# Shaping a minibinder for a DUF2188 domain

The target is a DUF2188 domain-containing protein from Pseudonocardiaceae, and the sequence used here may be just one domain of it.

Target sequence: MPHAPNKVIIEPITVNYTPDGPNWTITVTQGSKELKATEPGLIAARCRADQITEELEPDKHTRVVVHTLNGDPIEFTMAYLQARHGVSAAGLITQQRTNSPNYQY

The starting binder is a helical miniprotein of 88 residues.

Starting sequence: PSSEEYVQDFLDALFSLAAAQGNPELAEKIQEFKENAPKMSIKEIKKALLDLIKKVLKYFKENNISKKIYYFLKKLLFKSFDELISSN

Predicted structure:
């Protein structure tokens, strides 16, 4: 092996979701590579993220994807499960994240 | 949404949380569970999910993550899952 790579290449893919007016902008990052896309709802944004991450890492058994909302994976989890399954976070966090923006799902 | 879709989305969320915390062993266990869940009974899935949430929360507590997240995840599991199971 005259020139083996110095390291095993298992870099997590990060997908960050940012509310962008009526839309959602996703930023997909893996190492130094960065890709952006904009979708009209959080579920559509997740679908687009799945397409992009599959293109970056076609082998789904080694693919590691971290989804974050404004950098926070817990916030993404709450928003996405609410969007997909209608589960409110009100009883856990105190109801209305106050006068918080209405995320478009 | 079917109970299977809910379980898969919930496991994806737990996987993302474990990976974000740099715990590849926990992330691998979650992925294994995600692949096996379609072959498990609903009772087995519920018990395994509760055990998994406890492990994730223990890890988050050791890394200074809020107890509110444990309660949210537990409530999400019991409320939605019990409703789906109880419909029969």

The target's site combines a helical surface (R46 and residues from P73 to H85), a strand (V64 to H67), and loops (T62, R63 and V87 to G91). All structures and binding effects described here are predicted, and none has been measured.

Each candidate is made by editing the best design so far, called the reference, and is compared with it. The first reference is the starting binder, which the calculation cannot place on the target with confidence.

## 1. Y6F/A37V/Y71K/F72Y

What comes of editing Y6 in the binder's helix 1, A37 in helix 2, and Y71 and F72 in helix 4, none of which has reliable contacts yet?

The candidate ranks about level with the start and is set aside. F6 lies against target H85 and Y72 against target M78 and L92, while V37 and K71 find no lasting partner. These aromatic contacts bring no net gain here.

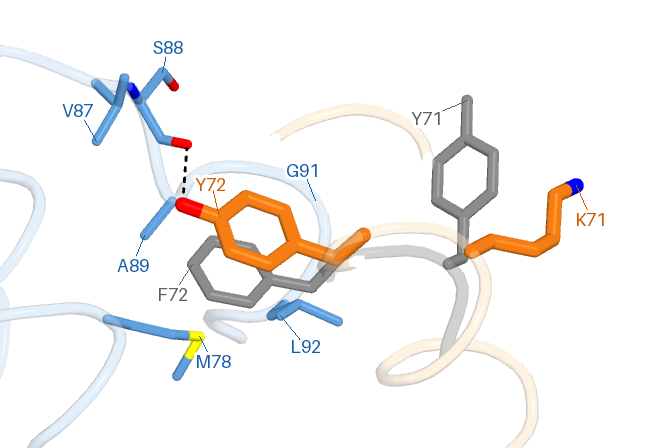
F72Y and Y71K near target M78, V87, A89 and L92, with old side chains in gray, new ones in orange and target residues in blue. The close-ups each come from a single predicted structure, whose polar contacts are dashed; the text follows the consensus of the predictions, so the two can differ.

## 2. F15L

Binder F15, in helix 1, likewise has no dependable contacts to go by. Does exchanging its ring for leucine matter?

The calculation favors the edit, and F15L enters the reference. L15 makes no consistent contact with the target, so the interface does not explain the gain. The smaller side chain may help the binder's own helices settle.

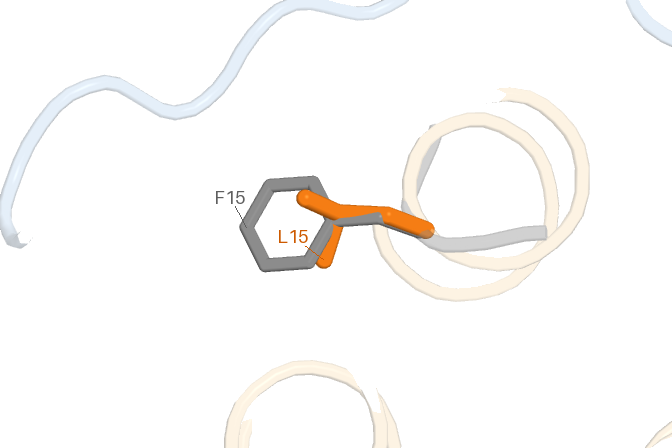
F15L, with the earlier binder overlaid on the candidate's pose and no target residue near enough to draw.

## 3. D12N/L17N/K75E/E83R

Binder D12 forms a salt bridge with target R46, L17 rests on target P73 and I74, and K75 and E83 have no regular partners. How does the binder take these changes in charge and polarity?

Its rank hardly moves, and the reference stands. N12 only grazes target R46, N17 hydrogen-bonds to target T77, and E75 and R83 brush the target near A89 and H85, respectively. The binder repositions, adding contacts through Y6 and A13 that may offset what it gives up.

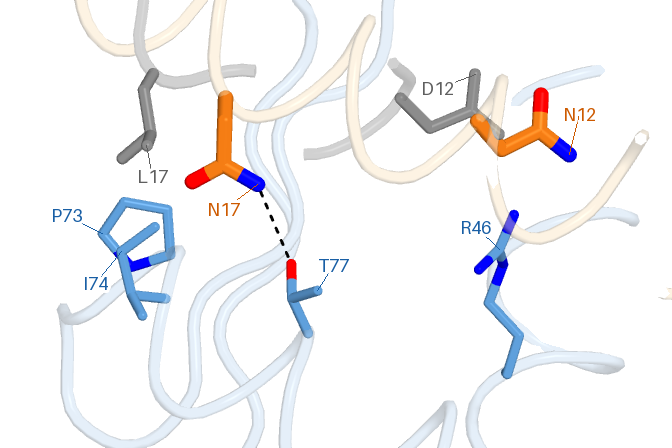
L17N and D12N beside target R46, P73, I74 and T77.

## 4. E83R

What does the charge reversal at binder E83, a helix 4 residue without a stable target contact, do by itself?

The calculation is indifferent, so the edit is dropped. R83 only skims target H85. In an adjusted pose, binder K79 leaves target L92 for the backbone of target H85, apparently an even trade.

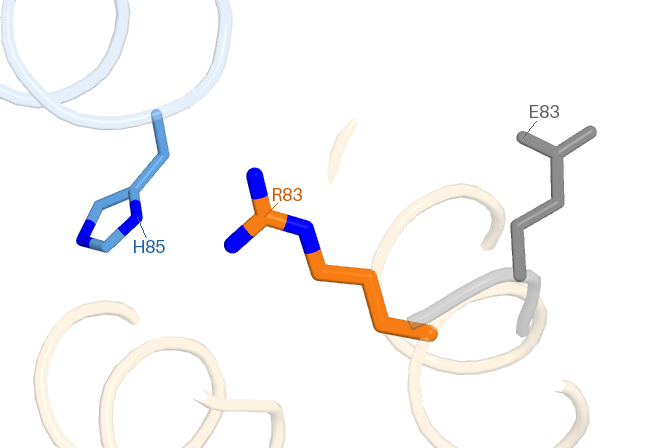
E83R near target H85, with the earlier binder overlaid on the candidate's pose.

## 5. K79R

Binder K79, in helix 4, leans on target L92. Does arginine serve differently?

The two score alike, and lysine stays. R79 makes only glancing contact with target G86 and V87, so its broader charged head seems to find nothing extra to hold.

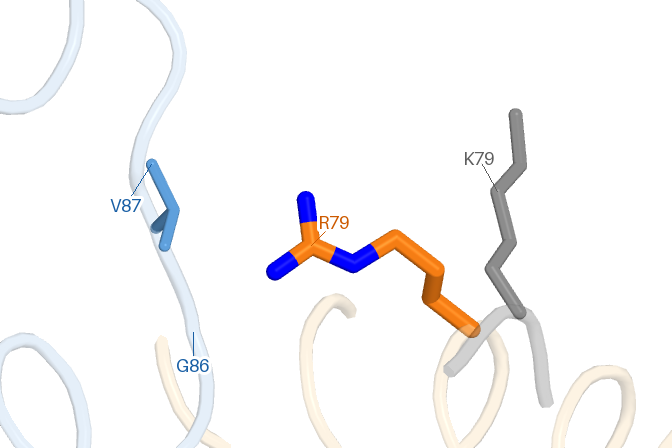
K79R near target G86 and V87, with the earlier binder overlaid on the candidate's pose.

## 6. A27V

Binder A27, in helix 2, has no persistent contact with the target. What happens when it grows into valine?

This candidate is expected to be a stronger binder and becomes the reference. V27 reaches V64 on the target's strand, a nonpolar pairing that plausibly anchors helix 2. As the binder resettles, its Q31 lies against target T62 and hydrogen-bonds to that residue's backbone, and its L17 meets target T77. Binder E35 lets go of target H61, and K79 of target L92.

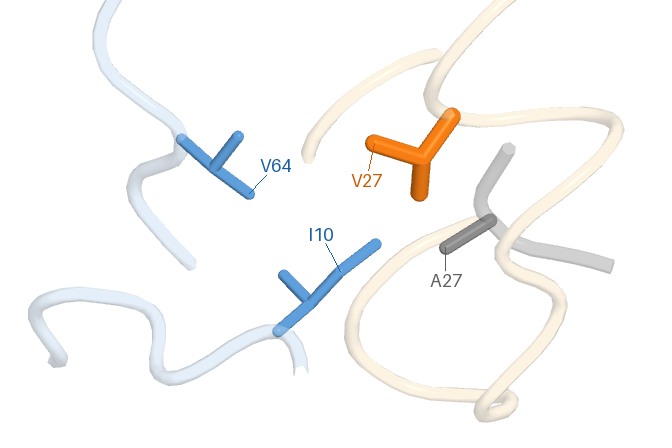
A27V beside target I10 and V64.

## 7. D9L/L15F

Binder D9 sits against target Y80 and H85, with a hydrogen bond to H85 and a salt bridge to R84. Binder L15 lightly touches target T62 to V64. What if both become larger hydrophobic residues?

The candidate ranks far lower and is discarded. L9 meets target L81 and R84 but cannot make aspartate's polar bonds, and F15 only brushes the strand. The binder moves, and its Q31 and K34 lose target T62. Both edits are suspects, since one removes polar pairing and the other reverses an earlier gain.

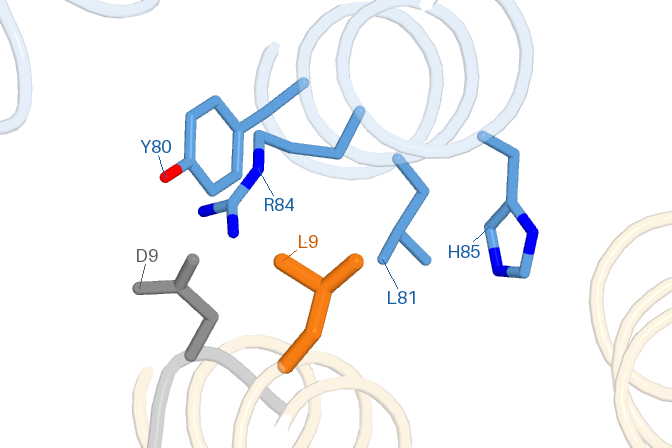
D9L among target Y80, L81, R84 and H85.

## 8. K79R

In the present reference, binder K79 hydrogen-bonds to the backbone of target G86. Does arginine make a difference in this setting?

No clear change is predicted, and the reference is kept. R79 bonds to the backbone of target H85 instead. Both side chains donate hydrogen bonds, which probably makes them interchangeable here.

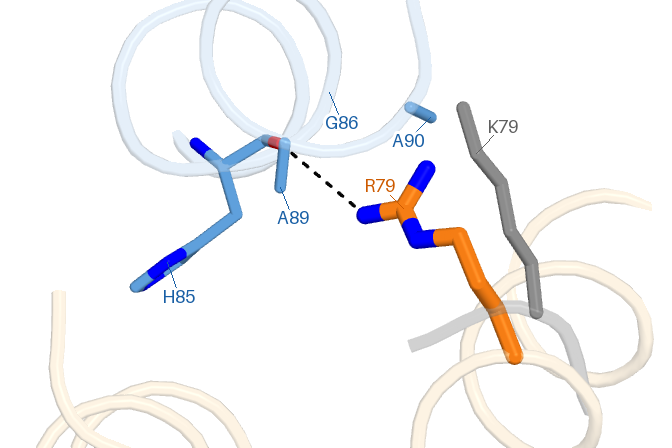
K79R near target H85, G86, A89 and A90, with the earlier binder overlaid on the candidate's pose.

## 9. S16A/K34E/I69L/L73Q

Binder S16 hydrogen-bonds to the backbone of target H67, and K34 rests on target T62. In helix 4, I69 covers target I74 and T77, while L73 grazes target L81. How does editing these together play out?

The result is far inferior by the score and is not kept. The calculation no longer settles on a trustworthy pose, so new contacts cannot be assigned. Losing the serine hydroxyl, reversing a charge or putting a polar group into a hydrophobic patch could each contribute, but no edit is isolated.

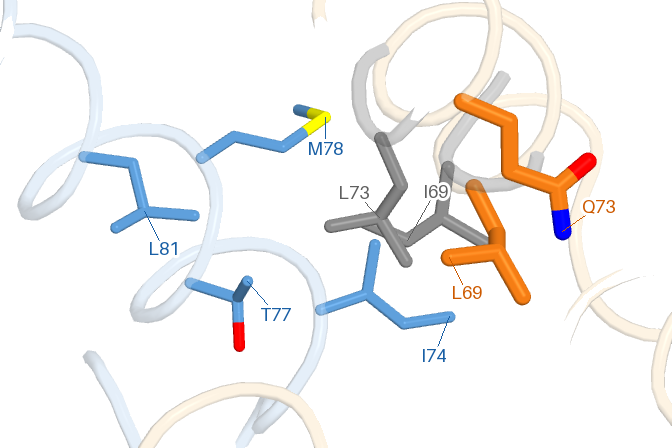
I69L and L73Q near target I74, T77, M78 and L81, with the candidate overlaid on the reference's pose.

## 10. A20K

Binder A20, in helix 1, nestles against target P73. What does a long, charged side chain do there?

The edit is expected to hurt, so alanine remains. K20 touches target V66 as well as P73, but the binder is displaced: its L17 loses target T77, and its Q31 moves from target T62 to R63. Lysine may be too long or too polar for this nonpolar spot.

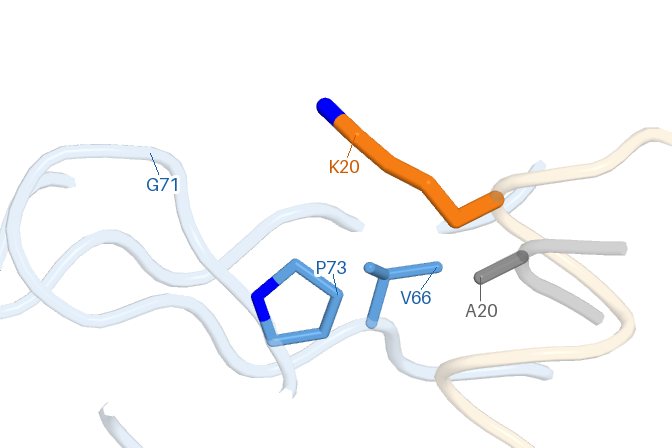
A20K beside target V66, G71 and P73.

## 11. P1A/K34R

Binder P1 touches target H85, and K34 touches target T62. How do alanine and arginine compare?

They leave the rank essentially unchanged and are not adopted. A1 has only faint contact with target R84 and H85, and R34 lies against target K60, bringing like charges together. New hydrogen bonds from binder Q31 to the backbone of target H61 and R63, and from E35 to H61, may compensate, although Q31 loses T62.

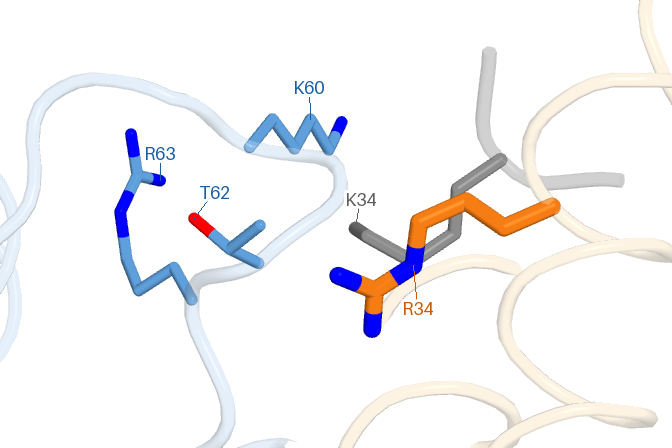
K34R near target K60, T62 and R63.

## 12. F72Y/E83M

Binder F72 spreads over target M78, L81 and V87 to A89, while E83 has no firm partner. What follows from adding a hydroxyl to one and making the other nonpolar?

The pair is favored by the calculation and carried forward. Y72 contacts target M78, A89 and L92, and M83 lies on target V87. In the altered pose, binder F60 and L73 reach target I74 and L73 also meets M78, while binder L17 leaves target P73 and K68 leaves M78. Added hydrophobic contact is a likely reason for the gain, though neither edit is tested alone.

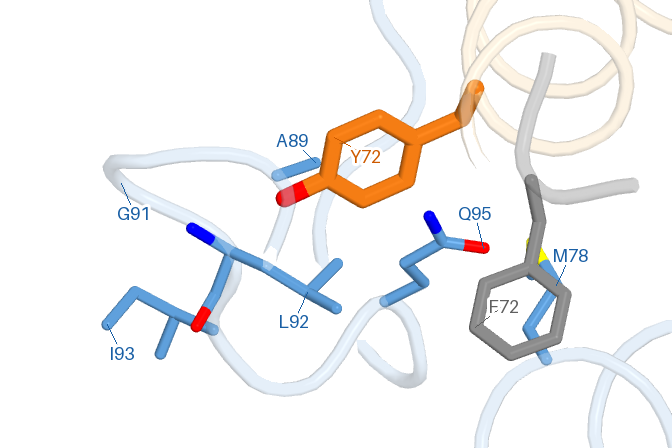
F72Y near target M78, A89 and L92, with the earlier binder overlaid on the candidate's pose.

## 13. Y6F/I69V/Y72R/K79R

Binder Y6 touches target H85, I69 touches target I74, and Y72 covers target M78, A89 and L92. Binder K79 rests on target V87 and bonds to the backbone of S88. What is the effect of replacing them all?

The candidate ranks higher and takes over as the reference. F6 now spans target H85 and V87, V69 keeps I74, and R72 keeps M78. R79 hydrogen-bonds to the backbone of both target S88 and A90, which may steady that loop. Elsewhere, binder P1 gains target R84 and H85, and L17 trades T77 for P73. Binder D9 loses its salt bridge, and F10 loses target L81. The credit belongs to the set, especially as K79R alone was neutral in earlier settings.

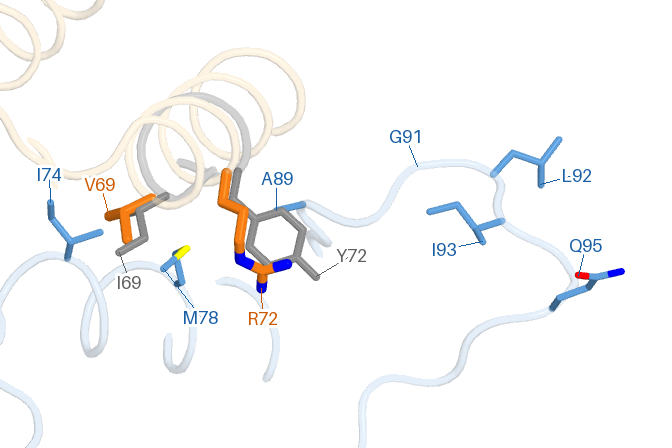
Y72R and I69V near target I74, M78, A89 and L92.

## 14. P24V/I65R

Binder P24, in helix 2, makes no reliable target contact, and I65, in a loop, just reaches target I74. Do valine and arginine change things?

The score shows no real preference, so neither is kept. V24 finds no steady partner, while R65 forms a salt bridge with target D72. A charge pair at the rim may gain little because water competes for both partners.

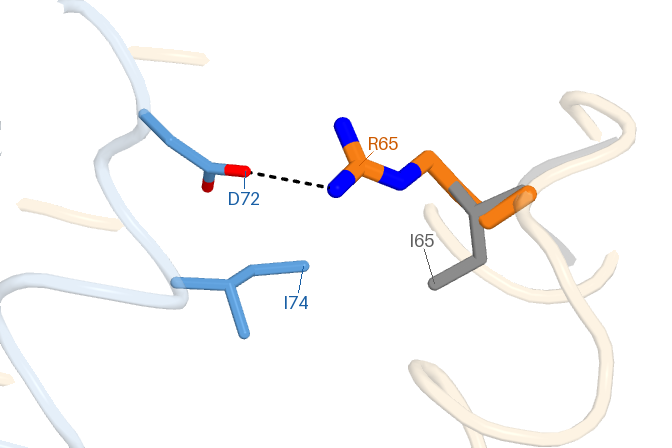
I65R beside target D72 and I74.

## 15. P24V

How does replacing the unengaged binder P24 work out on its own?

The candidate ties with the reference, which stays. V24 now lies against target K7 and V8, but this peripheral contact seems to add little.

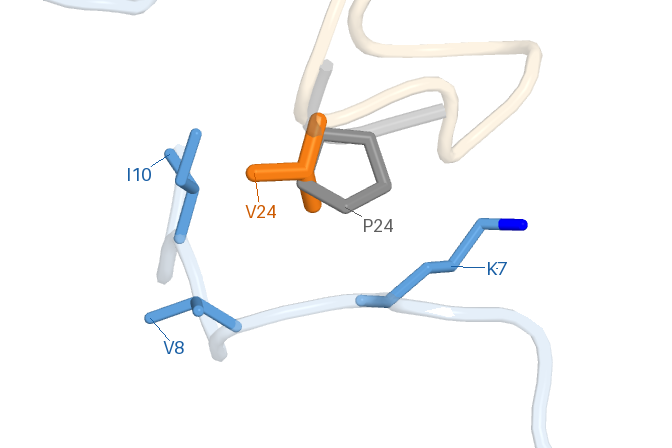
P24V near target K7, V8 and I10.

## 16. L15M/R72S

Binder L15 skims target T62 to V64, and R72 rests on target M78. What happens with a flexible methionine and a much shorter serine?

Predicted binding is about the same, and the edits are left behind. M15 sits on target V64, S72 still touches target M78, and binder L76 picks up target S88. Position 72 appears not to need a large side chain, unless M15 masks a loss.

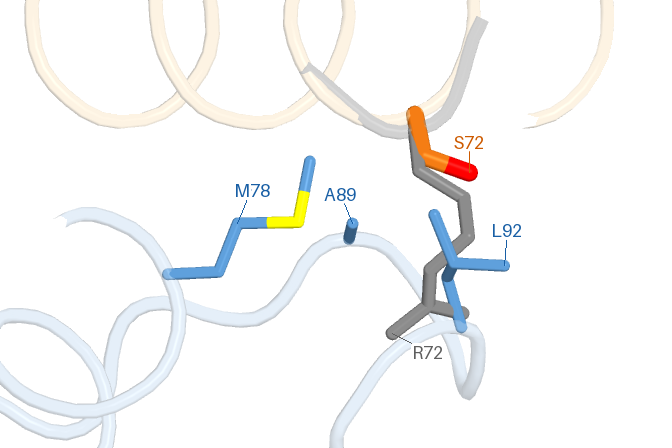
R72S near target M78, A89 and L92.

## 17. A19W

Binder A19, in helix 1, only just reaches target V64 and V66. How does tryptophan fare in its place?

It is disfavored by the calculation, and alanine is retained. W19 contacts target I9, P12 and V66, and the binder gains other contacts, including a salt bridge from its D9 to target R46. However, binder V27 loses target V64, and L76 loses target L81. The bulky ring probably buys its contacts at the expense of better ones.

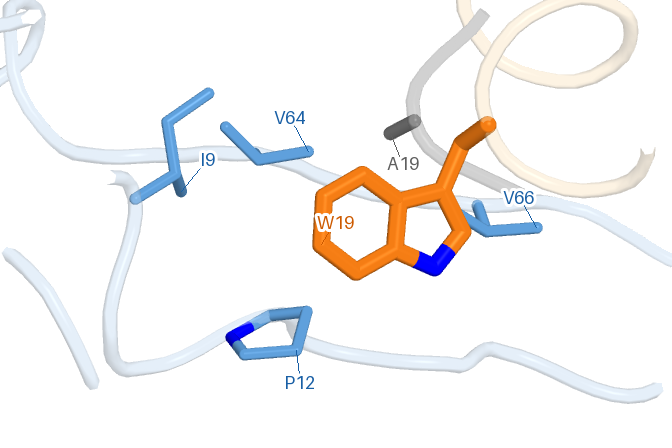
A19W among target I9, P12, V64 and V66.

## 18. D9Q/A13L

Binder D9 lies against target Y80 and H85 and hydrogen-bonds to H85, while A13 grazes target T77 and L81. What results from removing the charge and enlarging the alanine?

The candidate is neither superior nor inferior by the score, and the reference holds. Q9 only brushes target R46 and R84, but L13 fits against target F76, Y80 and L81. With the binder shifted, its L17 and L73 gain target T77 and its R72 bonds to target Q82, while P1 and E5 lose their contacts around target R84. Hydrophobic gains may balance the losses, so D9 is not indispensable in every setting.

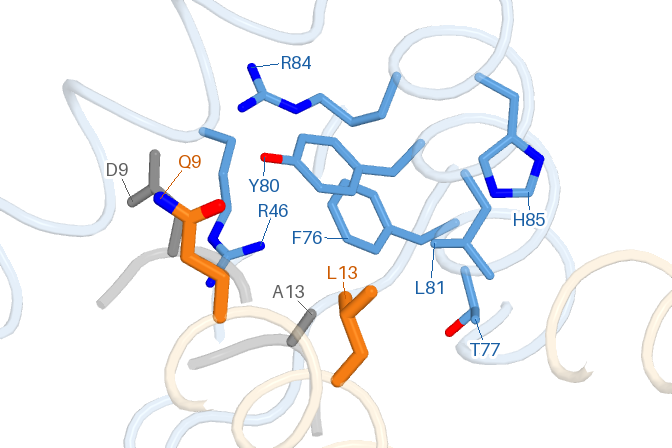
D9Q and A13L near target R46, F76, Y80, L81, R84 and H85.

## 19. R79H

Binder R79 hydrogen-bonds to the backbone of target S88 and A90. Does the shorter histidine behave differently?

The ranking barely changes, and arginine stays. H79 keeps the bond to target S88 but not to A90, and binder L76 loses target L81. The bond to A90 therefore seems dispensable.

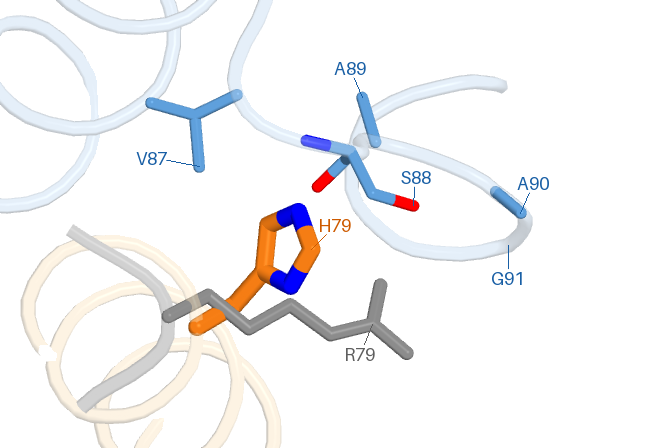
R79H beside the target loop from V87 to G91.

## The resulting design

The best design overall is candidate 13, which carries Y6F, F15L, A27V, I69V, F72R, K79R and E83M relative to the start. It ranks far higher than the starting binder, and its interface is predicted with confidence.

Final sequence: PSSEEFVQDFLDALLSLAAAQGNPELVEKIQEFKENAPKMSIKEIKKALLDLIKKVLKYFKENNISKKVYYRLKKLLFRSFDMLISSN

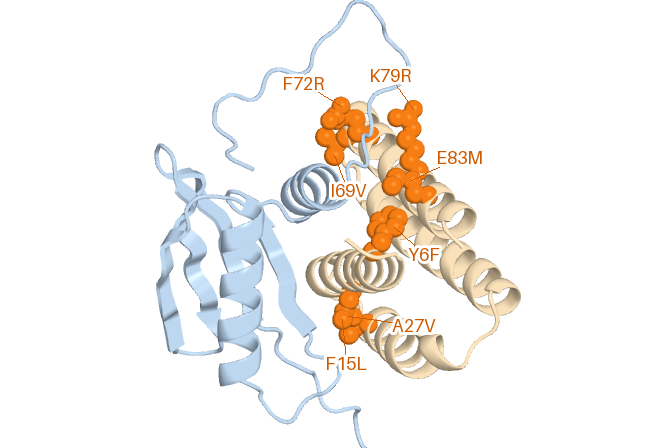
The whole final complex, with the target in pale blue, the binder in pale orange and side chains that differ from the start as orange spheres.

## What this target wants

The predictions favor a hydrophobic core on the target's helical surface. Binder L17 and A20 cover target P73, and binder L17, F60, V69 and L73 surround target I74. Binder L76 spans target T77, M78, L81 and V87, with binder F6 and M83 also on V87. At the target's strand, a compact nonpolar residue at binder position 27 is favored against V64.

Polar groups line the edges. Binder E5 and D12 pair with target R84 and R46, and binder D9 hydrogen-bonds to target H85, though some of these bonds can be traded for other contacts. Binder S16, Q31 and R79 bond to the target's backbone. Position 79 accepts several hydrogen-bond donors, and position 72 tolerates varied side chains against target M78.

The calculation favors leucine over phenylalanine at binder position 15, and alanine over tryptophan at 19 and lysine at 20. It also cautions against combinations that remove the polar bonds of D9 or S16 while disturbing packing elsewhere. Extra contacts at the rim bring little predicted benefit, and added bulk is disfavored where it displaces contacts already in place.